Scientist: The binder lays two helices across a surface of strands, loops and helices on the large ribosomal subunit protein mL53 from Saccharomycetales.

The target sequence is MITKYFTSAIVRMPPAGHAAKLARVFLAQIPPRQRTDIDVQFKLLNPTETAVPEIKVKFKDGTLLDVDPLTTSTREMVETFDRHSRKLQVEDALKE

The starting binder is MNEKLIKKNIKNFNSFAKNALKIYEELAKSPGLSKKYIEEVIEHIEDIIKLMQGFIREVIKDDPEAKKEQEEFVKRLKEIIEKLKKLLQ

Modelled complex:
Amino acid sequence: MITKYFTSAIVRMPPAGHAAKLARVFLAQIPPRQRTDIDVQFKLLNPTETAVPEIKVKFKDGTLLDVDPLTTSTREMVETFDRHSRKLQVEDALKE
Amino acid sequence: MNEKLIKKNIKNFNSFAKNALKIYEELAKSPGLSKKYIEEVIEHIEDIIKLMQGFIREVIKDDPEAKKEQEEFVKRLKEIIEKLKKLLQ
Repeated sequence: MITKYFTSAIVRMPPAGHAAKLARVFLAQIPPRQRTDIDVQFKLLNPTETAVPEIKVKFKDGTLLDVDPLTTSTREMVETFDRHSRKLQVEDALKE
Repeated sequence: MNEKLIKKNIKNFNSFAKNALKIYEELAKSPGLSKKYIEEVIEHIEDIIKLMQGFIREVIKDDPEAKKEQEEFVKRLKEIIEKLKKLLQ
């Protein structure tokens, strides 16, 4: 997962299940060097809460992208964020 | 180094820690949880501990108060894992 262009991330995860696992995979794929460059907010949802799980990313260009952690696979999540990161990577290369 | 963002991330992590301890402690007291659900919760807590230990090592090693708070959080999560493991017996 390309995280160089992330400015913030919001992760809301339940205590168990697929969405919890996807949220942990997302957090684990942020390289240690980039953890201090990204505003990462995460919360464990109480099983009785009406709030839904969420993985949302804000990019350096202001774009907001999210995935539905209840239905999204790891591959789909990575592809969704990487598609926009690659766009920004190309734009950076053209500015040189 | 973005010191303002590092302090914000430490604050966000501490808020998460308080939230998670409350929820996992209540789950450990809950009757009628299936063994499969308890096993999944233990796996999730173990992965959270690994994320926290990486965060302590790489990000907050130069802030001894924040480091102690995060180490206490990890200790309490490990205690919750032991309580959950007893429910599997």

Colleague: Every structure and outcome here is computed, so real binding is unknown. Substitutions always refer to the binder, and each design is compared with the parent sequence, the best so far.

Scientist: Binder E40, on the second helix, grazes target A16 and G17. What would you expect E40Y to do to binding?

Colleague: Probably weaken it. Tyrosine only brushes target A16, so the ring seems to offer little in return for the lost charge.

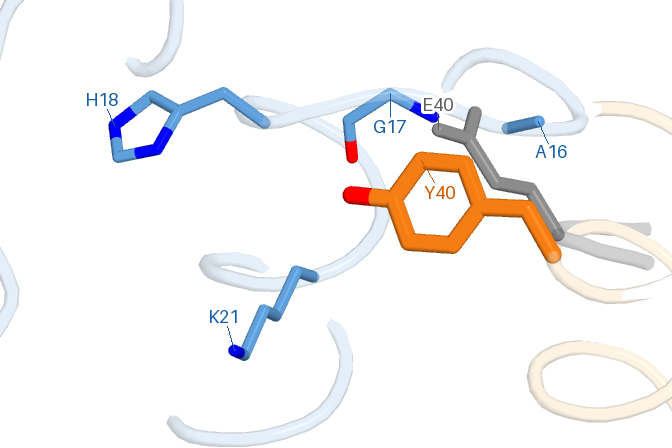
E40Y near target A16 and G17, with the old side chain gray, the new one orange and target residues blue. In every panel, a dashed line is a polar contact in that particular model; only those that persist from model to model count as bonds in the text.

Scientist: Binder A20 skims target L44, and binder V41 skims target P15 and A16. How does A20K+V41I alter recognition?

Colleague: Predicted recognition worsens sharply. The binder has no reliable placement, so there are no contacts to interpret, and neither substitution can be singled out.

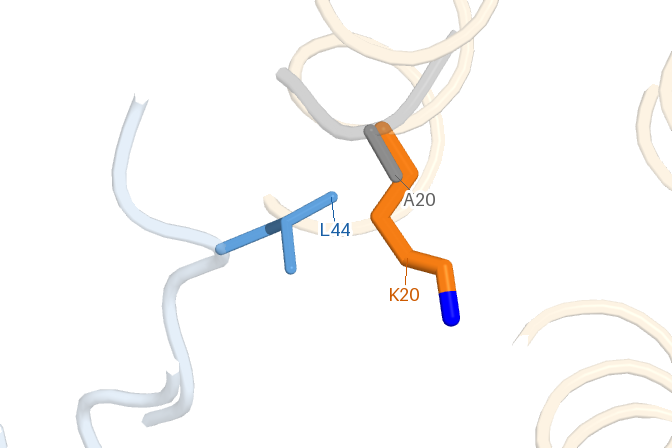
A20K beside target L44.

Scientist: Back at binder E40, on the fringe of target A16 and G17, true or false: E40I boosts affinity?

Colleague: False; predicted affinity goes down. Isoleucine does rest against target A16, but with tyrosine also losing, this site may prefer a polar or charged group.

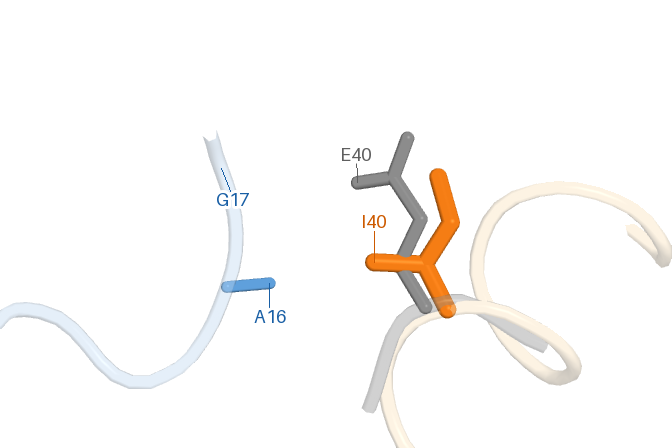
E40I beside target A16 and G17.

Scientist: Binder L5 lies along target T36 through D39, and binder E58 against target P32. Does L5M+E58V bind less or more avidly?

Colleague: More avidly in the prediction, so it becomes the parent sequence. Methionine keeps leucine's partners, while valine touches target R33 as well as P32. Added nonpolar contact may help, though the two substitutions share the credit.

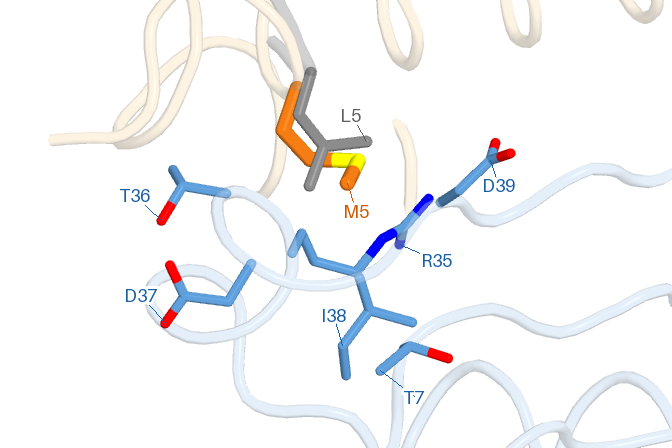
L5M alongside target T36, D37, I38 and D39.

Scientist: Binder V41 now sits against target P15. After V41L, does the binder attach better?

Colleague: No, it is predicted to attach less well. Leucine still touches only that proline, and the contacts don't explain the loss.

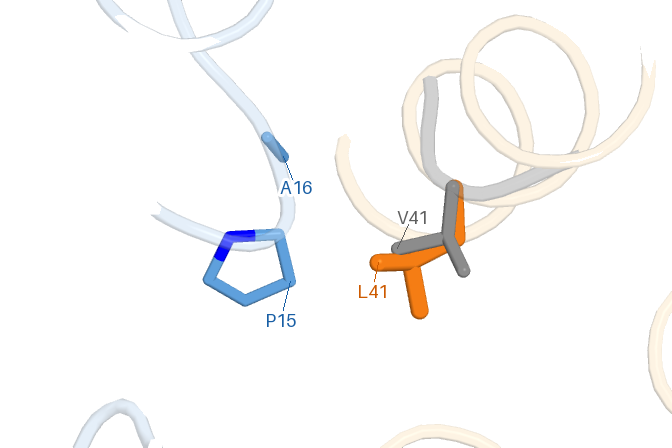
V41L next to target P15 and A16.

Scientist: Binder N19, on the first helix, touches target L44 and hydrogen-bonds to its backbone. Is N19G affinity-enhancing, affinity-reducing or neutral?

Colleague: Predicted to be roughly neutral, so the parent sequence stays. Glycine makes no lasting contact, which suggests that hydrogen bond contributes little.

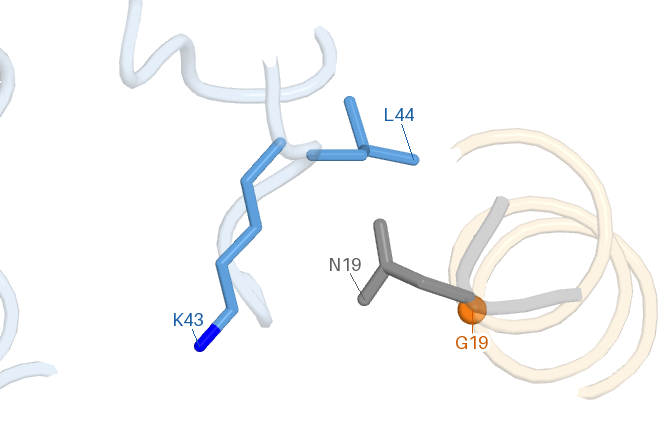
N19G near target K43 and L44.

Scientist: Binder I23 nestles against target L44 and N46. What should I23R do to binding strength?

Colleague: Probably weaken it greatly. Arginine keeps both neighbours, but binder N9 loses its hydrogen bond to the target V40 backbone. A long, charged side chain likely suits the leucine surface poorly.

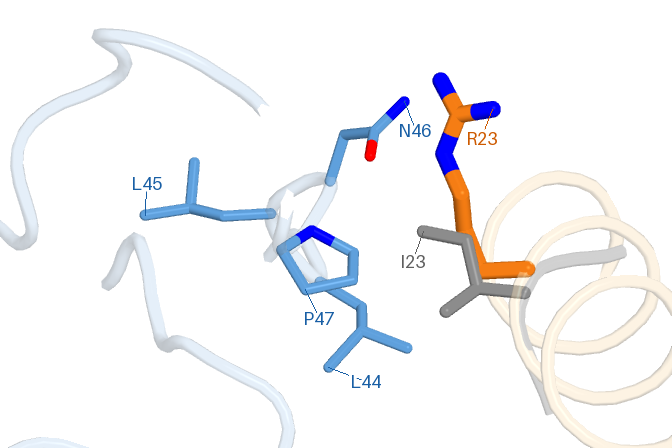
I23R by target L44, L45, N46 and P47.

Scientist: Binder F13 leans on target R35 and F42. How does F13D change recognition?

Colleague: Predicted recognition improves, and F13D is carried forward. Aspartate forms a salt bridge with target R35 while still touching F42. Pairing with the arginine's charge appears more valuable than laying a ring against it.

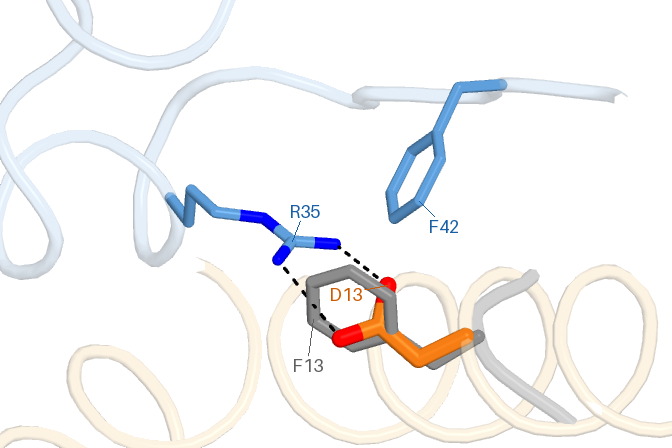
F13D with target R35 and F42.

Scientist: Take binder I23 again, against target L44 and N46. True or false: I23F raises affinity?

Colleague: False; computed affinity falls. The ring additionally reaches target P15 and P47, but binder K8 and N12 lose their polar links to target D39. Extra bulk may shift the helix at the other end's expense.

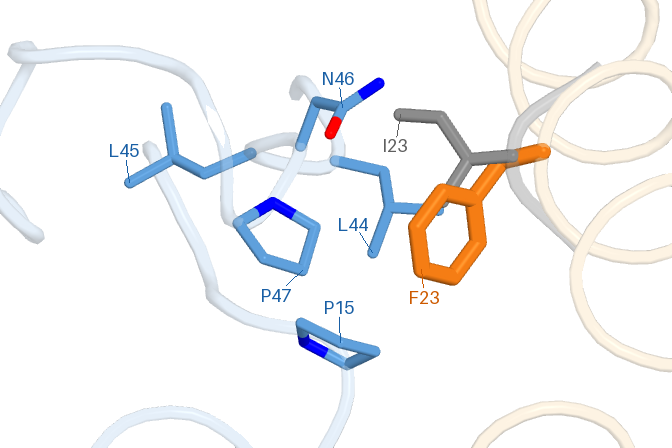
I23F among target P15, L44, N46 and P47.

Scientist: Binder N12 hydrogen-bonds to target D39 and the V40 backbone, and touches V40 and Q41. Does N12L bind less or more avidly?

Colleague: Far less avidly, by prediction. Leucine retains only target Q41, and binder N9 loses its bond to the target I38 backbone. The asparagine's amide probably helps fasten the helix along this strand, which a hydrocarbon side chain cannot do in the same way.

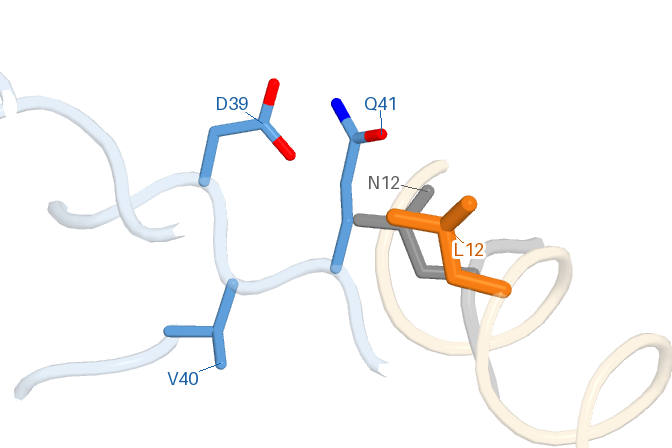
N12L facing target D39, V40 and Q41.

Scientist: N12D+L51Y replaces that same hydrogen-bonding asparagine, along with binder L51, which contacts target L27 and F42. Does it attach better?

Colleague: No, modelled attachment is poorer. Tyrosine keeps those contacts and adds a hydrogen bond to target R35, but aspartate loses the asparagine's bonds and sits near the negative target D39. Repulsion plausibly outweighs any gain, though the effects aren't separated.

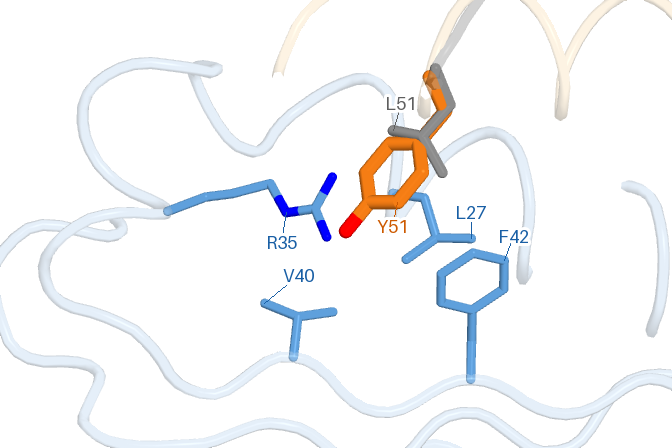
L51Y among target L27, R35, V40 and F42.

Scientist: Binder A20 now rests on target L44, and binder G54 just reaches target P32. How would you classify A20S+G54L?

Colleague: About neutral for predicted affinity, and it isn't kept. Serine preserves the contact with target L44 and leucine settles against P32, so both seem to fit, without net benefit.

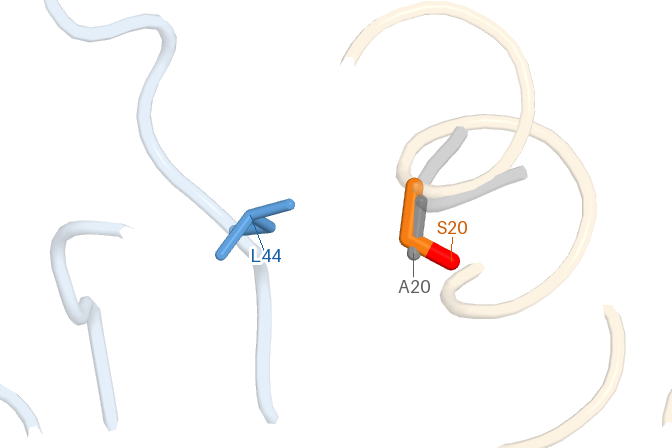
A20S beside target L44.

Scientist: Binder Y37 covers target A16. What do you expect from Y37E?

Colleague: Probably much weaker binding. Glutamate finds no stable partner, and binder N12 loses its bond to target D39. The ring may be a necessary cover for this nonpolar loop.

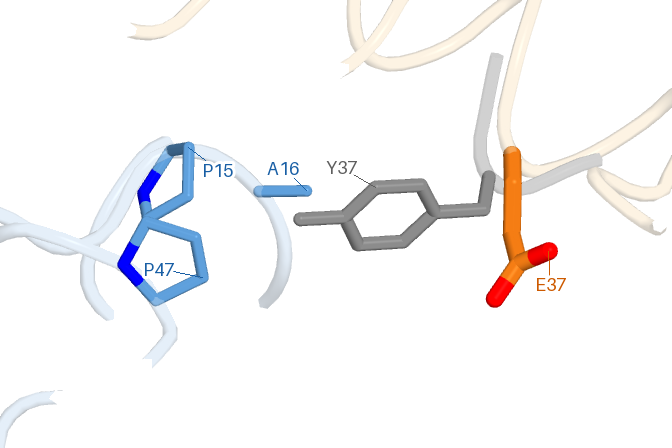
Y37E near target P15, A16 and P47.

Scientist: In the current parent sequence, binder E40 hydrogen-bonds to the target G17 backbone, and binder D47 forms a salt bridge with target R24. How does E40V+D47W affect recognition?

Colleague: Predicted recognition worsens. Valine touches target A16, and tryptophan lies against R24 and A28. Both polar links are gone, and packing apparently fails to replace them, although each substitution's share is unclear.

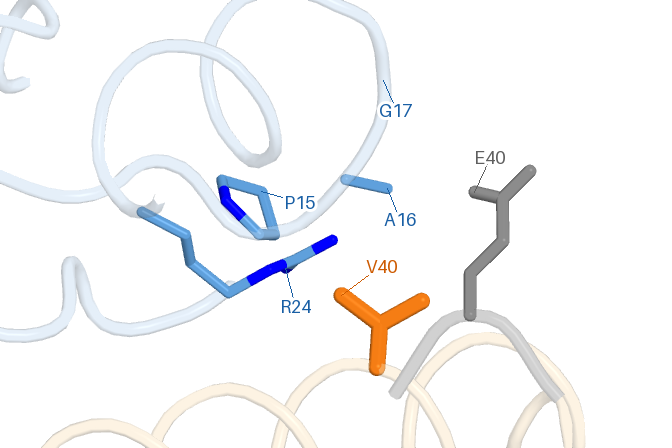
E40V near target P15, A16, G17 and R24.

Scientist: Binder I23 contacts target L44 and N46, while binder L27 contacts target P15. True or false: I23T+L27E increases affinity?

Colleague: False; predicted affinity drops steeply. Threonine keeps only target L44, and glutamate leaves P15 and merely grazes P47. Together they probably strip away useful hydrophobic cover.

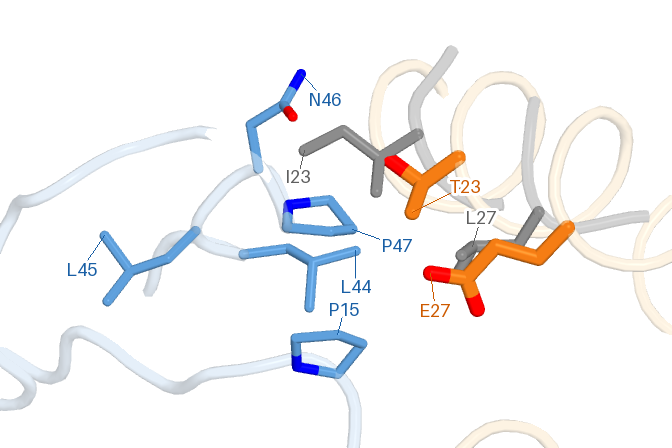
I23T+L27E around target P15, L44, N46 and P47.

Scientist: Binder D13 pairs with target R35 and touches F42. Binder H44 contacts target M13, P15, R24 and L44, hydrogen-bonding to the arginine. Is D13Y+H44N a less or more avid binder?

Colleague: Less avid, as modelled. Tyrosine trades the salt bridge for a hydrogen bond to target R35. Asparagine bonds to the backbone of target P14 and P15 but loses M13 and L44. Losing the charge pair is a plausible cause, though not an isolated one.

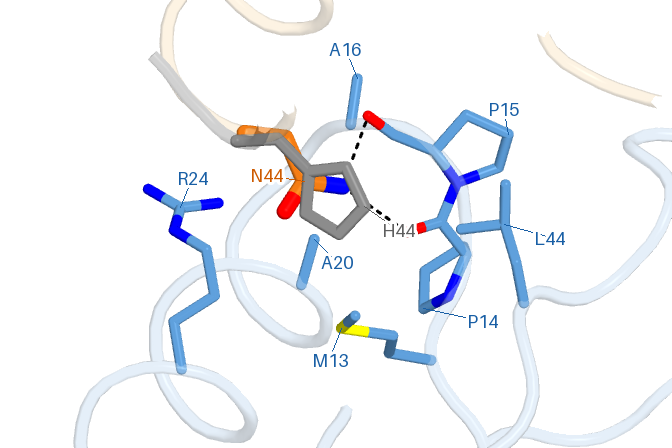
H44N among target M13, P14, P15, R24 and L44.

Scientist: Binder V58 touches target P32 and R33, while binder V59 has no consistent partner. Does V58W+V59E attach better?

Colleague: No, predicted attachment is far worse. Tryptophan keeps valine's partners and glutamate gains a salt bridge to target R35, yet binder N12 loses its bonds to target D39 and V40. The pair may push the binder out of position.

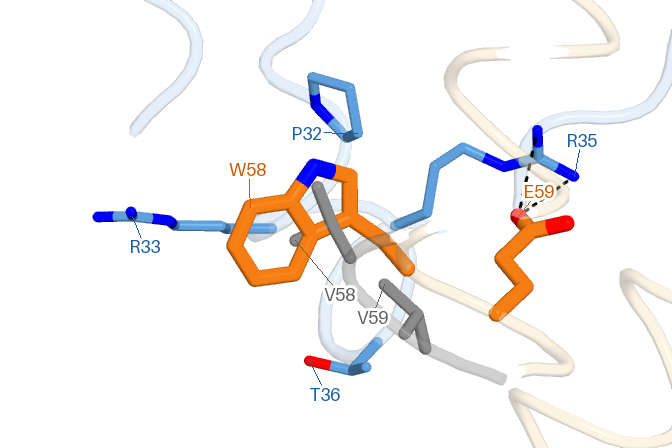
V58W+V59E near target P32, R33, R35 and T36.

Scientist: Binder Y24 lies on target L44, and binder H44 still contacts target M13, P15, R24 and L44. Does Y24F+H44A enhance affinity, reduce it or leave it level?

Colleague: It is predicted to enhance affinity, and both substitutions stay. Phenylalanine keeps target L44, while alanine touches only target R24. Binder N19 and I23 gain packing against target L44 and L45, respectively. Trimming polar groups and bulk may let the helices settle, but neither substitution is tested alone.

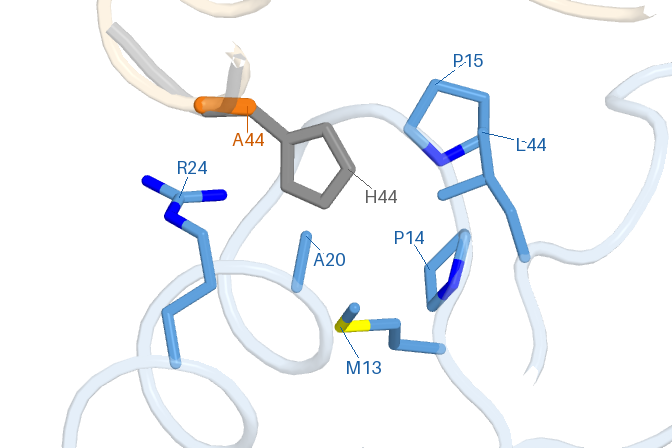
H44A near target M13, P15, R24 and L44.

Scientist: Which design is best overall?

Colleague: That one, combining L5M+F13D+Y24F+H44A+E58V. It is predicted to bind far better than the start, with a confidently modelled interface.

Its sequence is MNEKMIKKNIKNDNSFAKNALKIFEELAKSPGLSKKYIEEVIEAIEDIIKLMQGFIRVVIKDDPEAKKEQEEFVKRLKEIIEKLKKLLQ

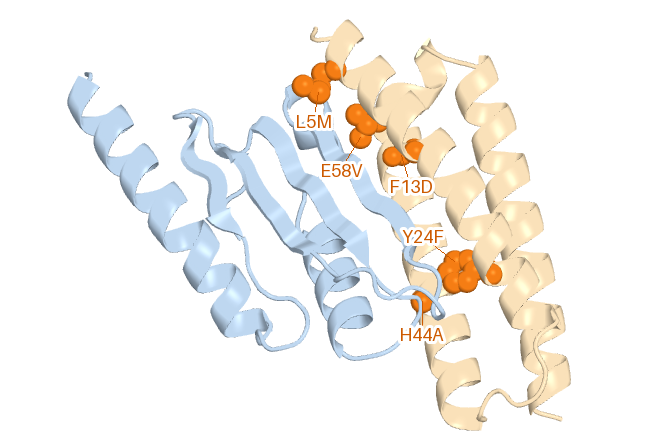
The final complex, with the target pale blue, the binder pale orange and side chains that differ from the start as orange spheres.

Scientist: What does this target want from a binder?

Colleague: The predictions favor a polar grip around target R35 through V40: asparagines at binder positions 9 and 12 for backbone hydrogen bonds, K8 opposite target D39, and aspartate at 13 opposite target R35.

They also favor hydrophobic cover over target F42, L44, P15 and A16, supplied by binder F16, I23, F24, L27 and Y37, though F16, like K8 and N9, is never varied. The best design keeps binder E40 by the target G17 backbone and D47 opposite target R24. It has methionine at 5, valine at 58 and alanine at 44, each supported only as part of a pair. Binder N19 appears dispensable.

The predictions argue against charge or extra bulk at binder position 23, leucine or an acid at 12, leucine at 41, an acid at 37, and hydrophobic replacements at 40. They give little reason to chase a new contact if it costs the hydrogen bonds along the target's strand.